The target was an OmpR/PhoB-type domain-containing protein from Actinomycetes.

Target sequence: MHAVATVGRAKEAVGTPDAAGTLRAGGVVMDLGRRRARADGREVVLTATEFDLLSALLRRPGLVHSRERLLSQVWGHTAAAGTRTVDVHVAQVRAKLGDASPIRTVRGVGYTADA

Starting nanobody binder, numbered sequentially rather than by an antibody scheme: EVQLVESGGGLVQPGGSLRLSCAASGFTFDILGSGWFRQAPGQEREFVAWIDQEDGETYYSDSAKGRFTISRDNAKNTVYLQMNSLKPEDTGVYFCAKEVWDLRIKLGFMSWGQGTQVTVSS

Co-folded model of the target and the binder:
Amino acid sequence: MHAVATVGRAKEAVGTPDAAGTLRAGGVVMDLGRRRARADGREVVLTATEFDLLSALLRRPGLVHSRERLLSQVWGHTAAAGTRTVDVHVAQVRAKLGDASPIRTVRGVGYTADA
Amino acid sequence: EVQLVESGGGLVQPGGSLRLSCAASGFTFDILGSGWFRQAPGQEREFVAWIDQEDGETYYSDSAKGRFTISRDNAKNTVYLQMNSLKPEDTGVYFCAKEVWDLRIKLGFMSWGQGTQVTVSS
């Protein structure tokens, strides 16, 4: 990866949205500005937390996120919820995306999205 | 390839009970967990219950807690959902899901059944 010529920090290029503010993984498309998601052309209704969880994974395709890291990134630094909250939300996002889901489990570690 | 077959759905009165079963075939034992999801017409498929394969921990949606119980029989490669105190809001197609582990690439993904209809109507 190399620096992207965008406003702000030049060295951040990991999982950069395209010029339209969109993240993509296979058939899944996230419009970050409008906070909308589609799976194989079908609109998918995500809660705010589900949207944030999916976007966190898609910003860094192939990166393995621990449950603790996802809890901190999505629910906040001092969230009282346990890491099981991450598992339940991942299961819900997978259900809503269906066969289009890019989310993979890494046994004993956490979750990743297909590159 | 894992094939999942749900059974046990049907028509039941409010307050009644049903027991769903999901049998796996296709000769894989690389399962990380199993669960149930449901879908009403025009709505998204929603989480109901999950059981982790390794430690047997169970997870429930808020709507299922206290009324539904997930269990498994590893010898039969089967997961069950006992549904008690059923309400009209529980009506929908119930899908079995299993998290399947691919040993070649060491990644897990979801496999889905075809669904079984549950109708709760007075």

All structures and effects on binding described here came from a structure prediction model and are presumably reasonable estimates, but none was measured.

The first mutant changed binder leucine 32 to isoleucine in CDR1, where the leucine rested against target Thr105 and Arg107. Predicted affinity was essentially unchanged, and the starting design remained the parent sequence. Ile32 only grazed the same residues, suggesting that a looser fit here cost little.

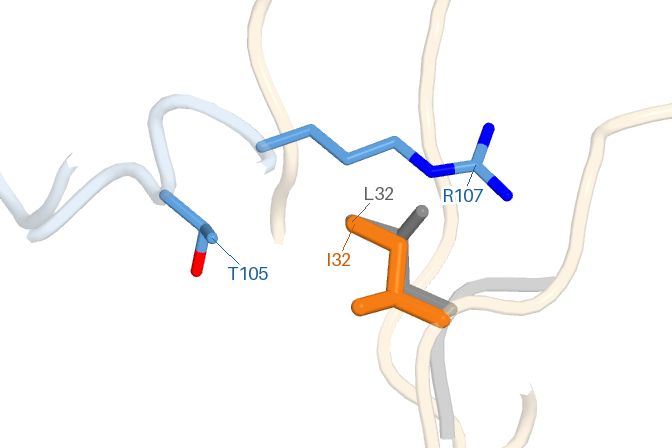
Leucine 32 to isoleucine beside target Thr105 and Arg107, with the old side chain in gray, the new one in orange and target residues in blue. The close-ups each come from a single predicted structure, whose polar contacts are dashed; the text follows the consensus of the predictions, so the two can differ.

In CDR3, the swap of glycine 108 to aspartate altered a binder residue whose backbone was hydrogen-bonded to the backbone of target Thr105. The predicted effect was strongly negative, and the swap was dropped. The mutant could not be placed on the target with confidence. Such close pairing of backbones may have left no room for a side chain.

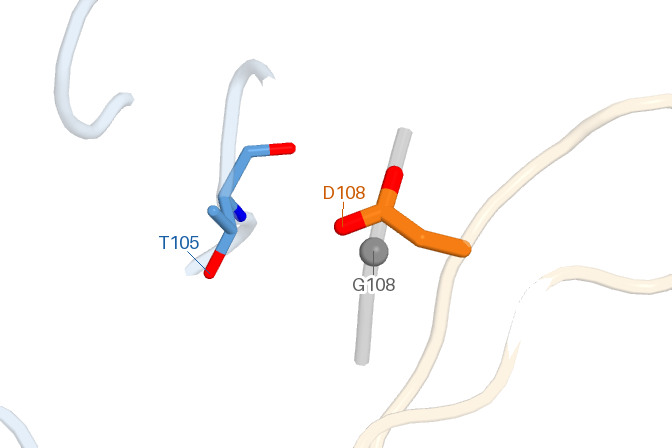
Glycine 108 to aspartate, overlaid on the parent's pose, with target Thr105.

Binder Glu99, also in CDR3, formed a salt bridge with target Arg94 and both hydrogen-bonded to and packed against target Thr105. When a mutant changed glutamate 99 to tyrosine, predicted affinity decreased sharply, so the parent sequence was kept. No reliable binding mode emerged. Tyrosine removed the charge that complemented the arginine, and its ring may also have been too bulky.

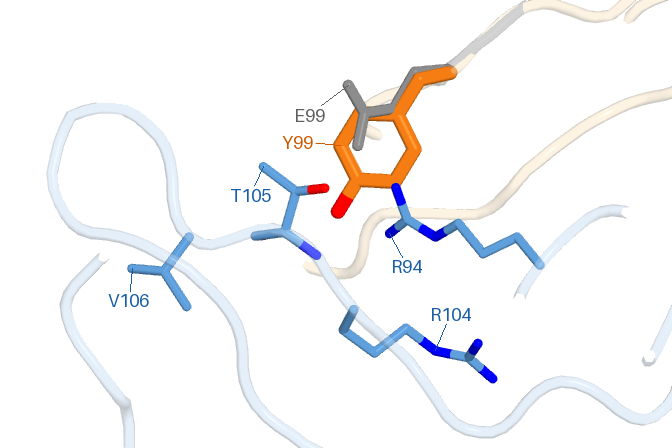
Glutamate 99 to tyrosine, overlaid on the parent's pose, with target Arg94, Arg104, Thr105 and Val106.

The next swap was glycine 33 to glutamine, at a CDR1 position with no steady contact with the target. Predicted affinity increased greatly, and this mutant became the parent sequence. Gln33 lay against target Asp87, binder Phe37 and Phe47 gained packing against target Gln92, and binder Trp50 met target Ala91. Meanwhile, binder Glu44 lost its contacts with target Val45 and Lys96, and binder Arg45 lost its backbone hydrogen bond to target Gln92. Glutamine probably filled a gap with a polar group suited to its surroundings and let the binder settle slightly differently.

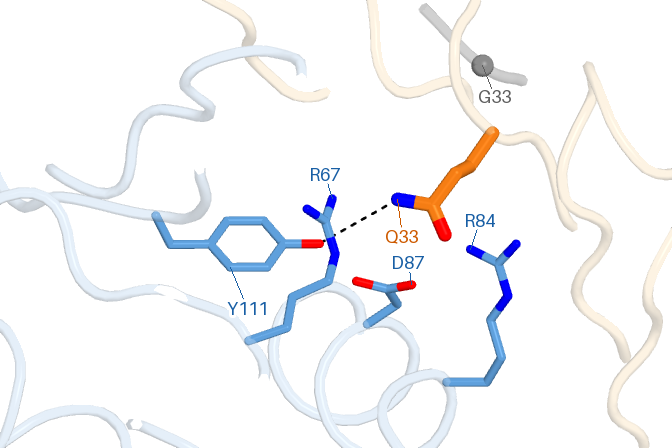
Glycine 33 to glutamine, with target Arg67, Arg84, Asp87 and Tyr111.

In the new parent sequence, the backbone of binder Gly108 hydrogen-bonded to target Arg94 as well as Thr105. Swapping glycine 108 to asparagine had a large negative predicted effect, and glycine was retained. The arrangement of the complex became uncertain. Because asparagine is neutral, charge alone was unlikely to explain the earlier aspartate result, and a need for glycine's small size or backbone freedom fitted both mutants.

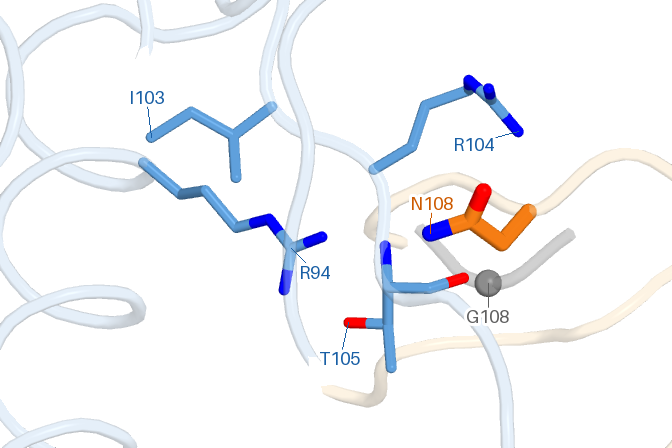
Glycine 108 to asparagine, with target Arg94, Ile103, Arg104 and Thr105.

A triple mutant combined leucine 32 to isoleucine, leucine 103 to tyrosine and isoleucine 105 to threonine. Binder Leu32 touched target Arg107, whereas the two CDR3 residues had no consistent partner on the target. Predicted affinity decreased, and none of the swaps was carried forward. Ile32 still touched the arginine, and binder Tyr103 and Thr105 made no steady contact, so the contacts did not explain the loss.

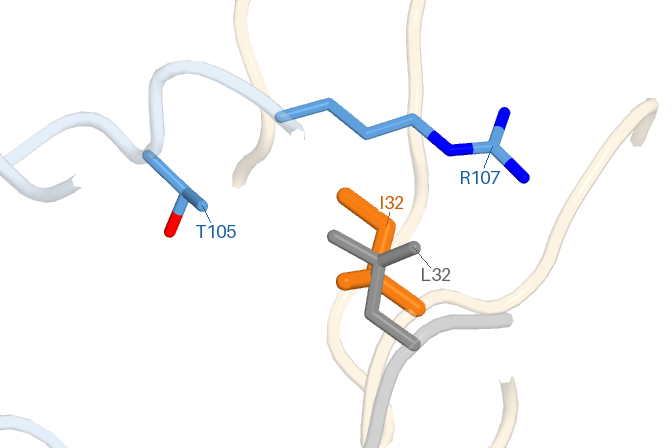
Leucine 32 to isoleucine in the triple mutant, with target Thr105 and Arg107.

Another mutant changed leucine 32 to phenylalanine, replacing the binder's aliphatic side chain next to target Arg107 with an aromatic one. The result was a steep decrease in predicted affinity, and leucine stayed. No dependable pose was obtained. Since isoleucine had been tolerated on its own, the larger, rigid ring probably exceeded the available space.

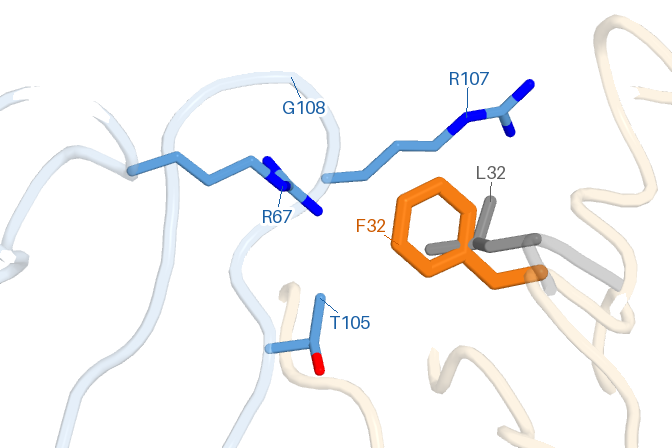
Leucine 32 to phenylalanine, with the target's Arg67, Thr105, Arg107 and Gly108.

Nearby in CDR1, binder Asp30 packed against target Arg107 and formed a salt bridge with it. The predicted effect of changing aspartate 30 to glutamate was neutral, leaving the parent sequence as it was. Glu30 kept the salt bridge without the packing, and binder Phe47 lost its packing against target Gln92. Either acid appeared able to reach the long, flexible arginine.

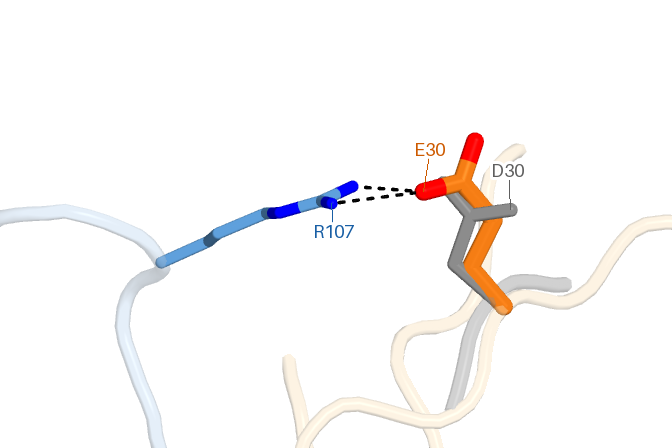
Aspartate 30 to glutamate, with target Arg107.

Aspartate 30 to glycine, aspartate 52 to glutamate and phenylalanine 109 to leucine were then tested together. In the parent sequence, Asp30 paired with target Arg107, Asp52 in CDR2 packed and formed a salt bridge with target Arg84, and Phe109 in CDR3 only brushed target Arg94 and Arg104. Predicted affinity decreased substantially, and the set was discarded. The mutant had no well-defined placement on the target. Losing the acid at position 30 or lengthening the one at 52 could have contributed, but the effects could not be separated.

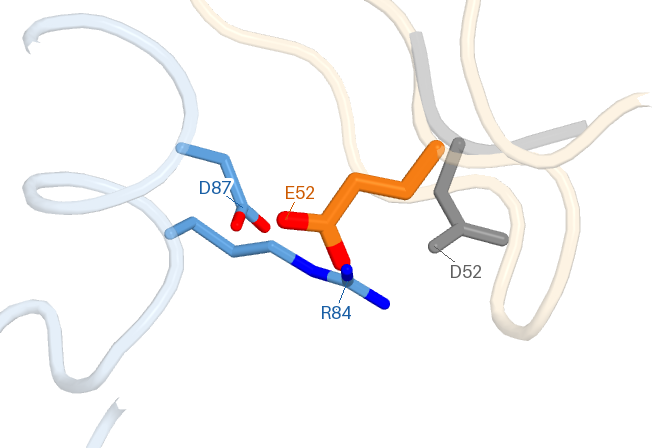
Aspartate 52 to glutamate, overlaid on the parent's pose, with target Arg84 and Asp87.

The swap of glutamate 99 to leucine replaced the binder carboxylate that engaged target Arg94 and Thr105 with a hydrophobic group. Its predicted effect was strongly negative, and it was not kept. Leu99 still lay against Thr105 but made neither the salt bridge nor the hydrogen bond, and binder Asp52 now sat close to the like charge of target Asp87. Together with the tyrosine mutant, this suggested that packing could not substitute for an acid at position 99.

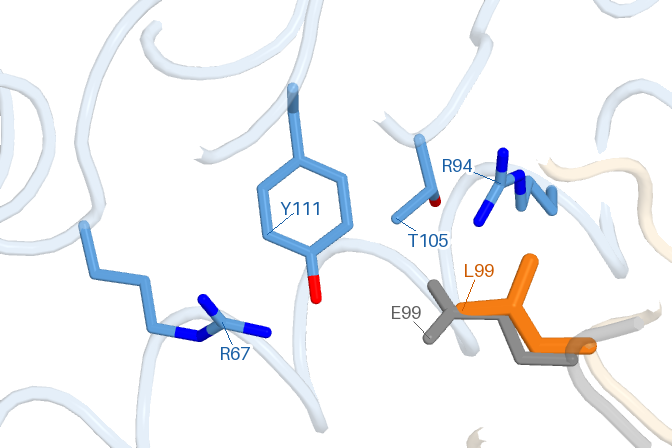
Glutamate 99 to leucine, with target Arg67, Arg94, Thr105 and Tyr111.

The next mutant carried aspartate 30 to serine, tyrosine 59 to arginine and phenylalanine 109 to leucine. Binder Asp30 had paired with target Arg107, Tyr59 in CDR2 had covered target Arg84 and Val88, and Phe109 had lightly touched target Arg94 and Arg104. A large decrease in predicted affinity left the parent sequence in place. Ser30 scarcely reached Arg107, Arg59 kept the tyrosine's partners, Leu109 packed against Arg104, and binder Asp52 again approached target Asp87. The lost salt bridge and a positive charge beside target Arg84 were both plausible causes, although neither was isolated.

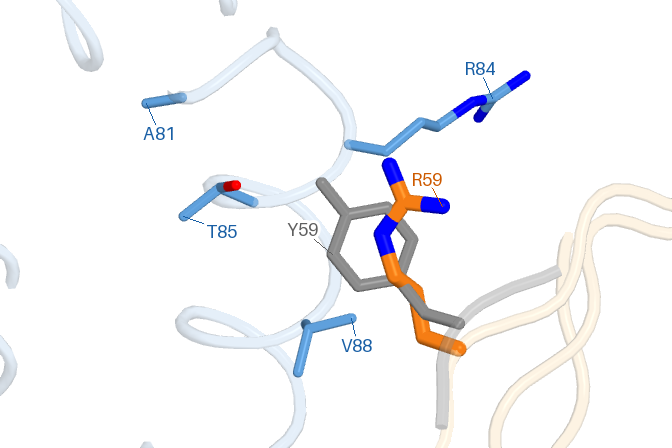
Tyrosine 59 to arginine, with target Ala81, Arg84, Thr85 and Val88.

A single swap, phenylalanine 109 to lysine, altered the binder residue that skimmed target Arg94 and Arg104. Predicted affinity stayed about the same, and phenylalanine was retained. Lys109 made equally marginal contact, which probably explained why a positive charge was tolerated near these arginines.

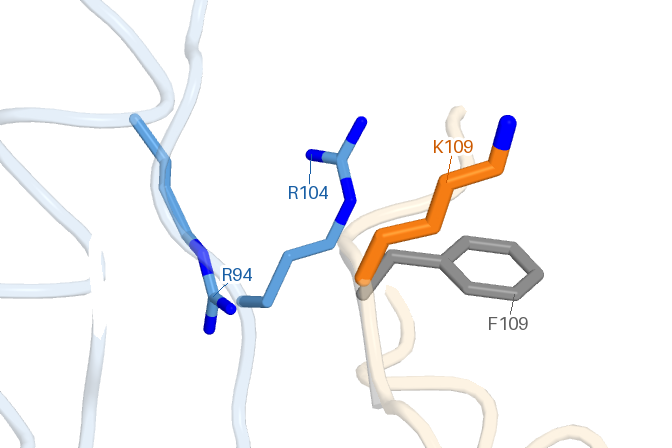
Phenylalanine 109 to lysine, with target Arg94 and Arg104.

Three binder acids were then changed at once: aspartate 30 to glutamate, aspartate 52 to serine and glutamate 57 to glutamine. Asp30 had formed a salt bridge with target Arg107, and both CDR2 acids had done so with target Arg84. The predicted effect was positive, and all three swaps entered the parent sequence. Glu30 preserved its salt bridge, while Ser52 lightly touched Arg84 and Gln57 packed against it. Less negative charge near target Asp87 may have outweighed the lost ion pairs. Glu30 had been neutral alone, but the gain could not be assigned to any one swap.

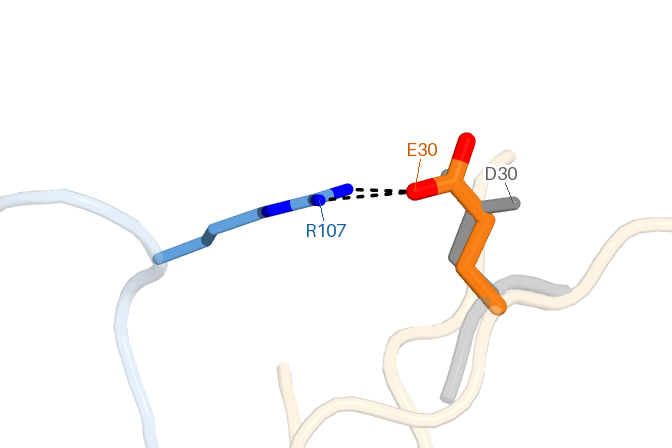
Aspartate 30 to glutamate in the triple mutant, with target Arg107.

Changing glutamate 99 to aspartate shortened the binder side chain that bridged to target Arg94 and hydrogen-bonded to target Thr105. Predicted affinity increased, making this mutant the parent sequence. Asp99 kept all of the glutamate's interactions, while binder Leu32 gained packing against target Thr105 and binder Phe109 against target Arg104. Unlike tyrosine and leucine, aspartate preserved the charge, and its shorter reach may have drawn the neighboring loops closer to the target.

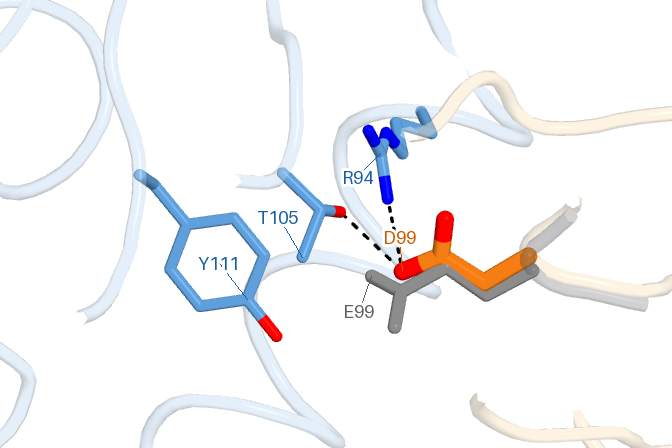
Glutamate 99 to aspartate, with target Arg94, Thr105 and Tyr111.

Binder Trp101 in CDR3 lay across target Val106 and Arg107. The swap of tryptophan 101 to histidine made no appreciable difference to predicted affinity and was not adopted. His101 packed only against Arg107, implying that a smaller ring sufficed and that the valine contact added little.

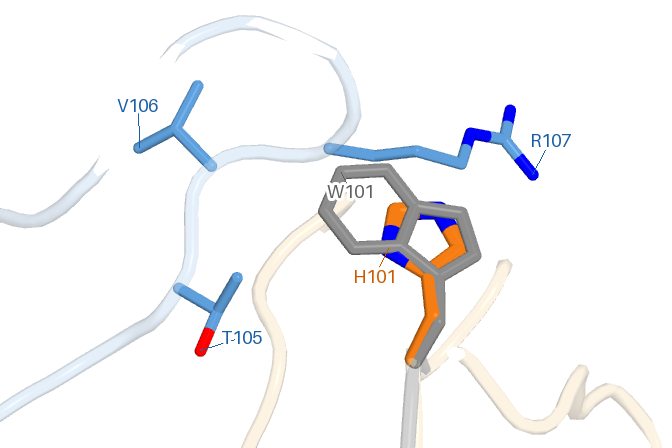
Tryptophan 101 to histidine, with target Thr105, Val106 and Arg107.

Glycine 108 to arginine introduced a long, basic side chain where the binder backbone hydrogen-bonded to target Arg94 and Thr105. The predicted effect was severely negative, and the parent sequence was unchanged. The binder's position on the target was again unresolved. Acidic, neutral and basic replacements had now behaved alike, which pointed to a constraint of space or backbone shape.

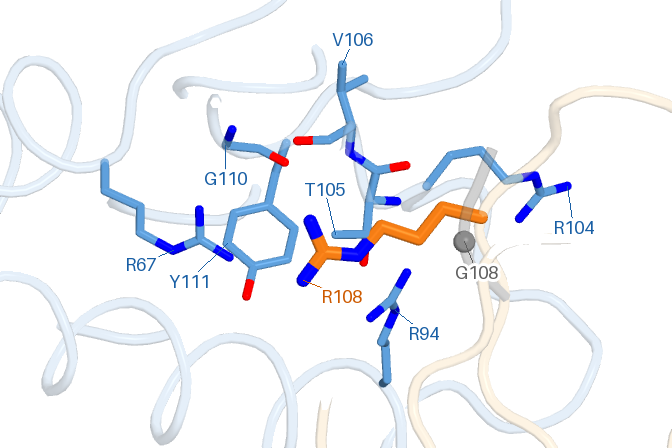
Glycine 108 to arginine, overlaid on the parent's pose, with target residues including Arg94, Arg104, Thr105 and Tyr111.

Another mutant combined leucine 32 to isoleucine, glutamine 57 to glutamate and phenylalanine 109 to arginine. Binder Leu32 had contacted target Thr105 and Arg107, Gln57 had rested on target Arg84, and Phe109 on target Arg104. Overall, predicted affinity held steady, and the swaps were not taken up. Ile32 kept both contacts, Glu57 regained its salt bridge with Arg84, and Arg109 made only glancing contact with target Arg94 and Arg104. Each swap may have been nearly neutral, or their effects may have cancelled.

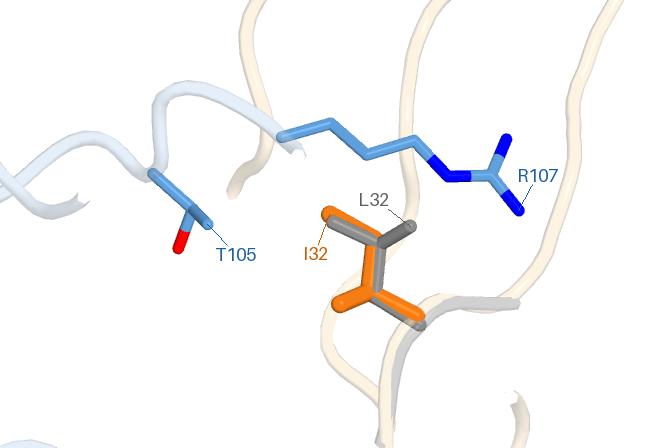
Leucine 32 to isoleucine in this combination, with target Thr105 and Arg107.

The best design overall carried aspartate 30 to glutamate, glycine 33 to glutamine, aspartate 52 to serine, glutamate 57 to glutamine and glutamate 99 to aspartate. Its predicted affinity was far higher than that of the starting design, and its interface was modelled with confidence.

Final binder sequence: EVQLVESGGGLVQPGGSLRLSCAASGFTFEILQSGWFRQAPGQEREFVAWISQEDGQTYYSDSAKGRFTISRDNAKNTVYLQMNSLKPEDTGVYFCAKDVWDLRIKLGFMSWGQGTQVTVSS

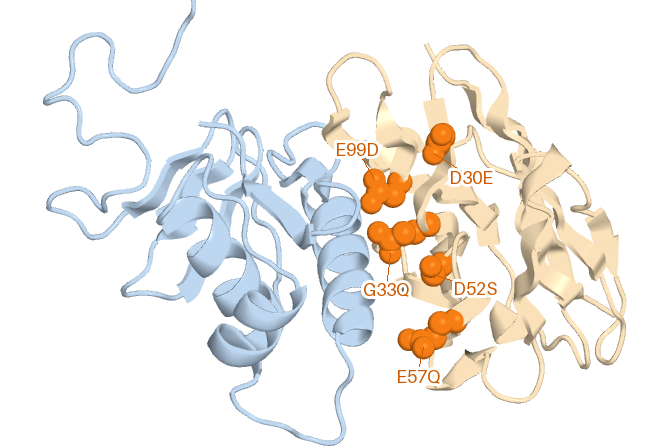
The whole final complex, with the target in pale blue, the binder in pale orange and the side chains that differ from the start as orange spheres.

Taken together, the predictions favored a binder that gripped target Arg94 and the strand around target Thr105 through CDR3. This called for an acid at binder position 99, preferably aspartate, and glycine at 108 for close backbone pairing. In CDR1, they favored glutamine at 33, which in the final design packed against target Asp87 and hydrogen-bonded to target Tyr111. They also favored a medium-sized aliphatic residue at 32 and probably either acid at 30, facing target Arg107.

Around target Arg84, the preferred design had neutral, polar Ser52 and Gln57, while binder Asp55 supplied a salt bridge. Binder Phe37, Phe47, Trp50, Tyr59, Met110 and Trp112 covered the target helix bearing Val88, Ala91, Gln92 and Ala95, although none of these large side chains was varied alone. Binder positions 101 and 109 were more permissive. The predictions argued against a side chain at 108, an uncharged replacement at 99 and an aromatic ring at 32. Less certainly, because these swaps came only in combinations, they also disfavored removing the acid at 30 or placing arginine at 59.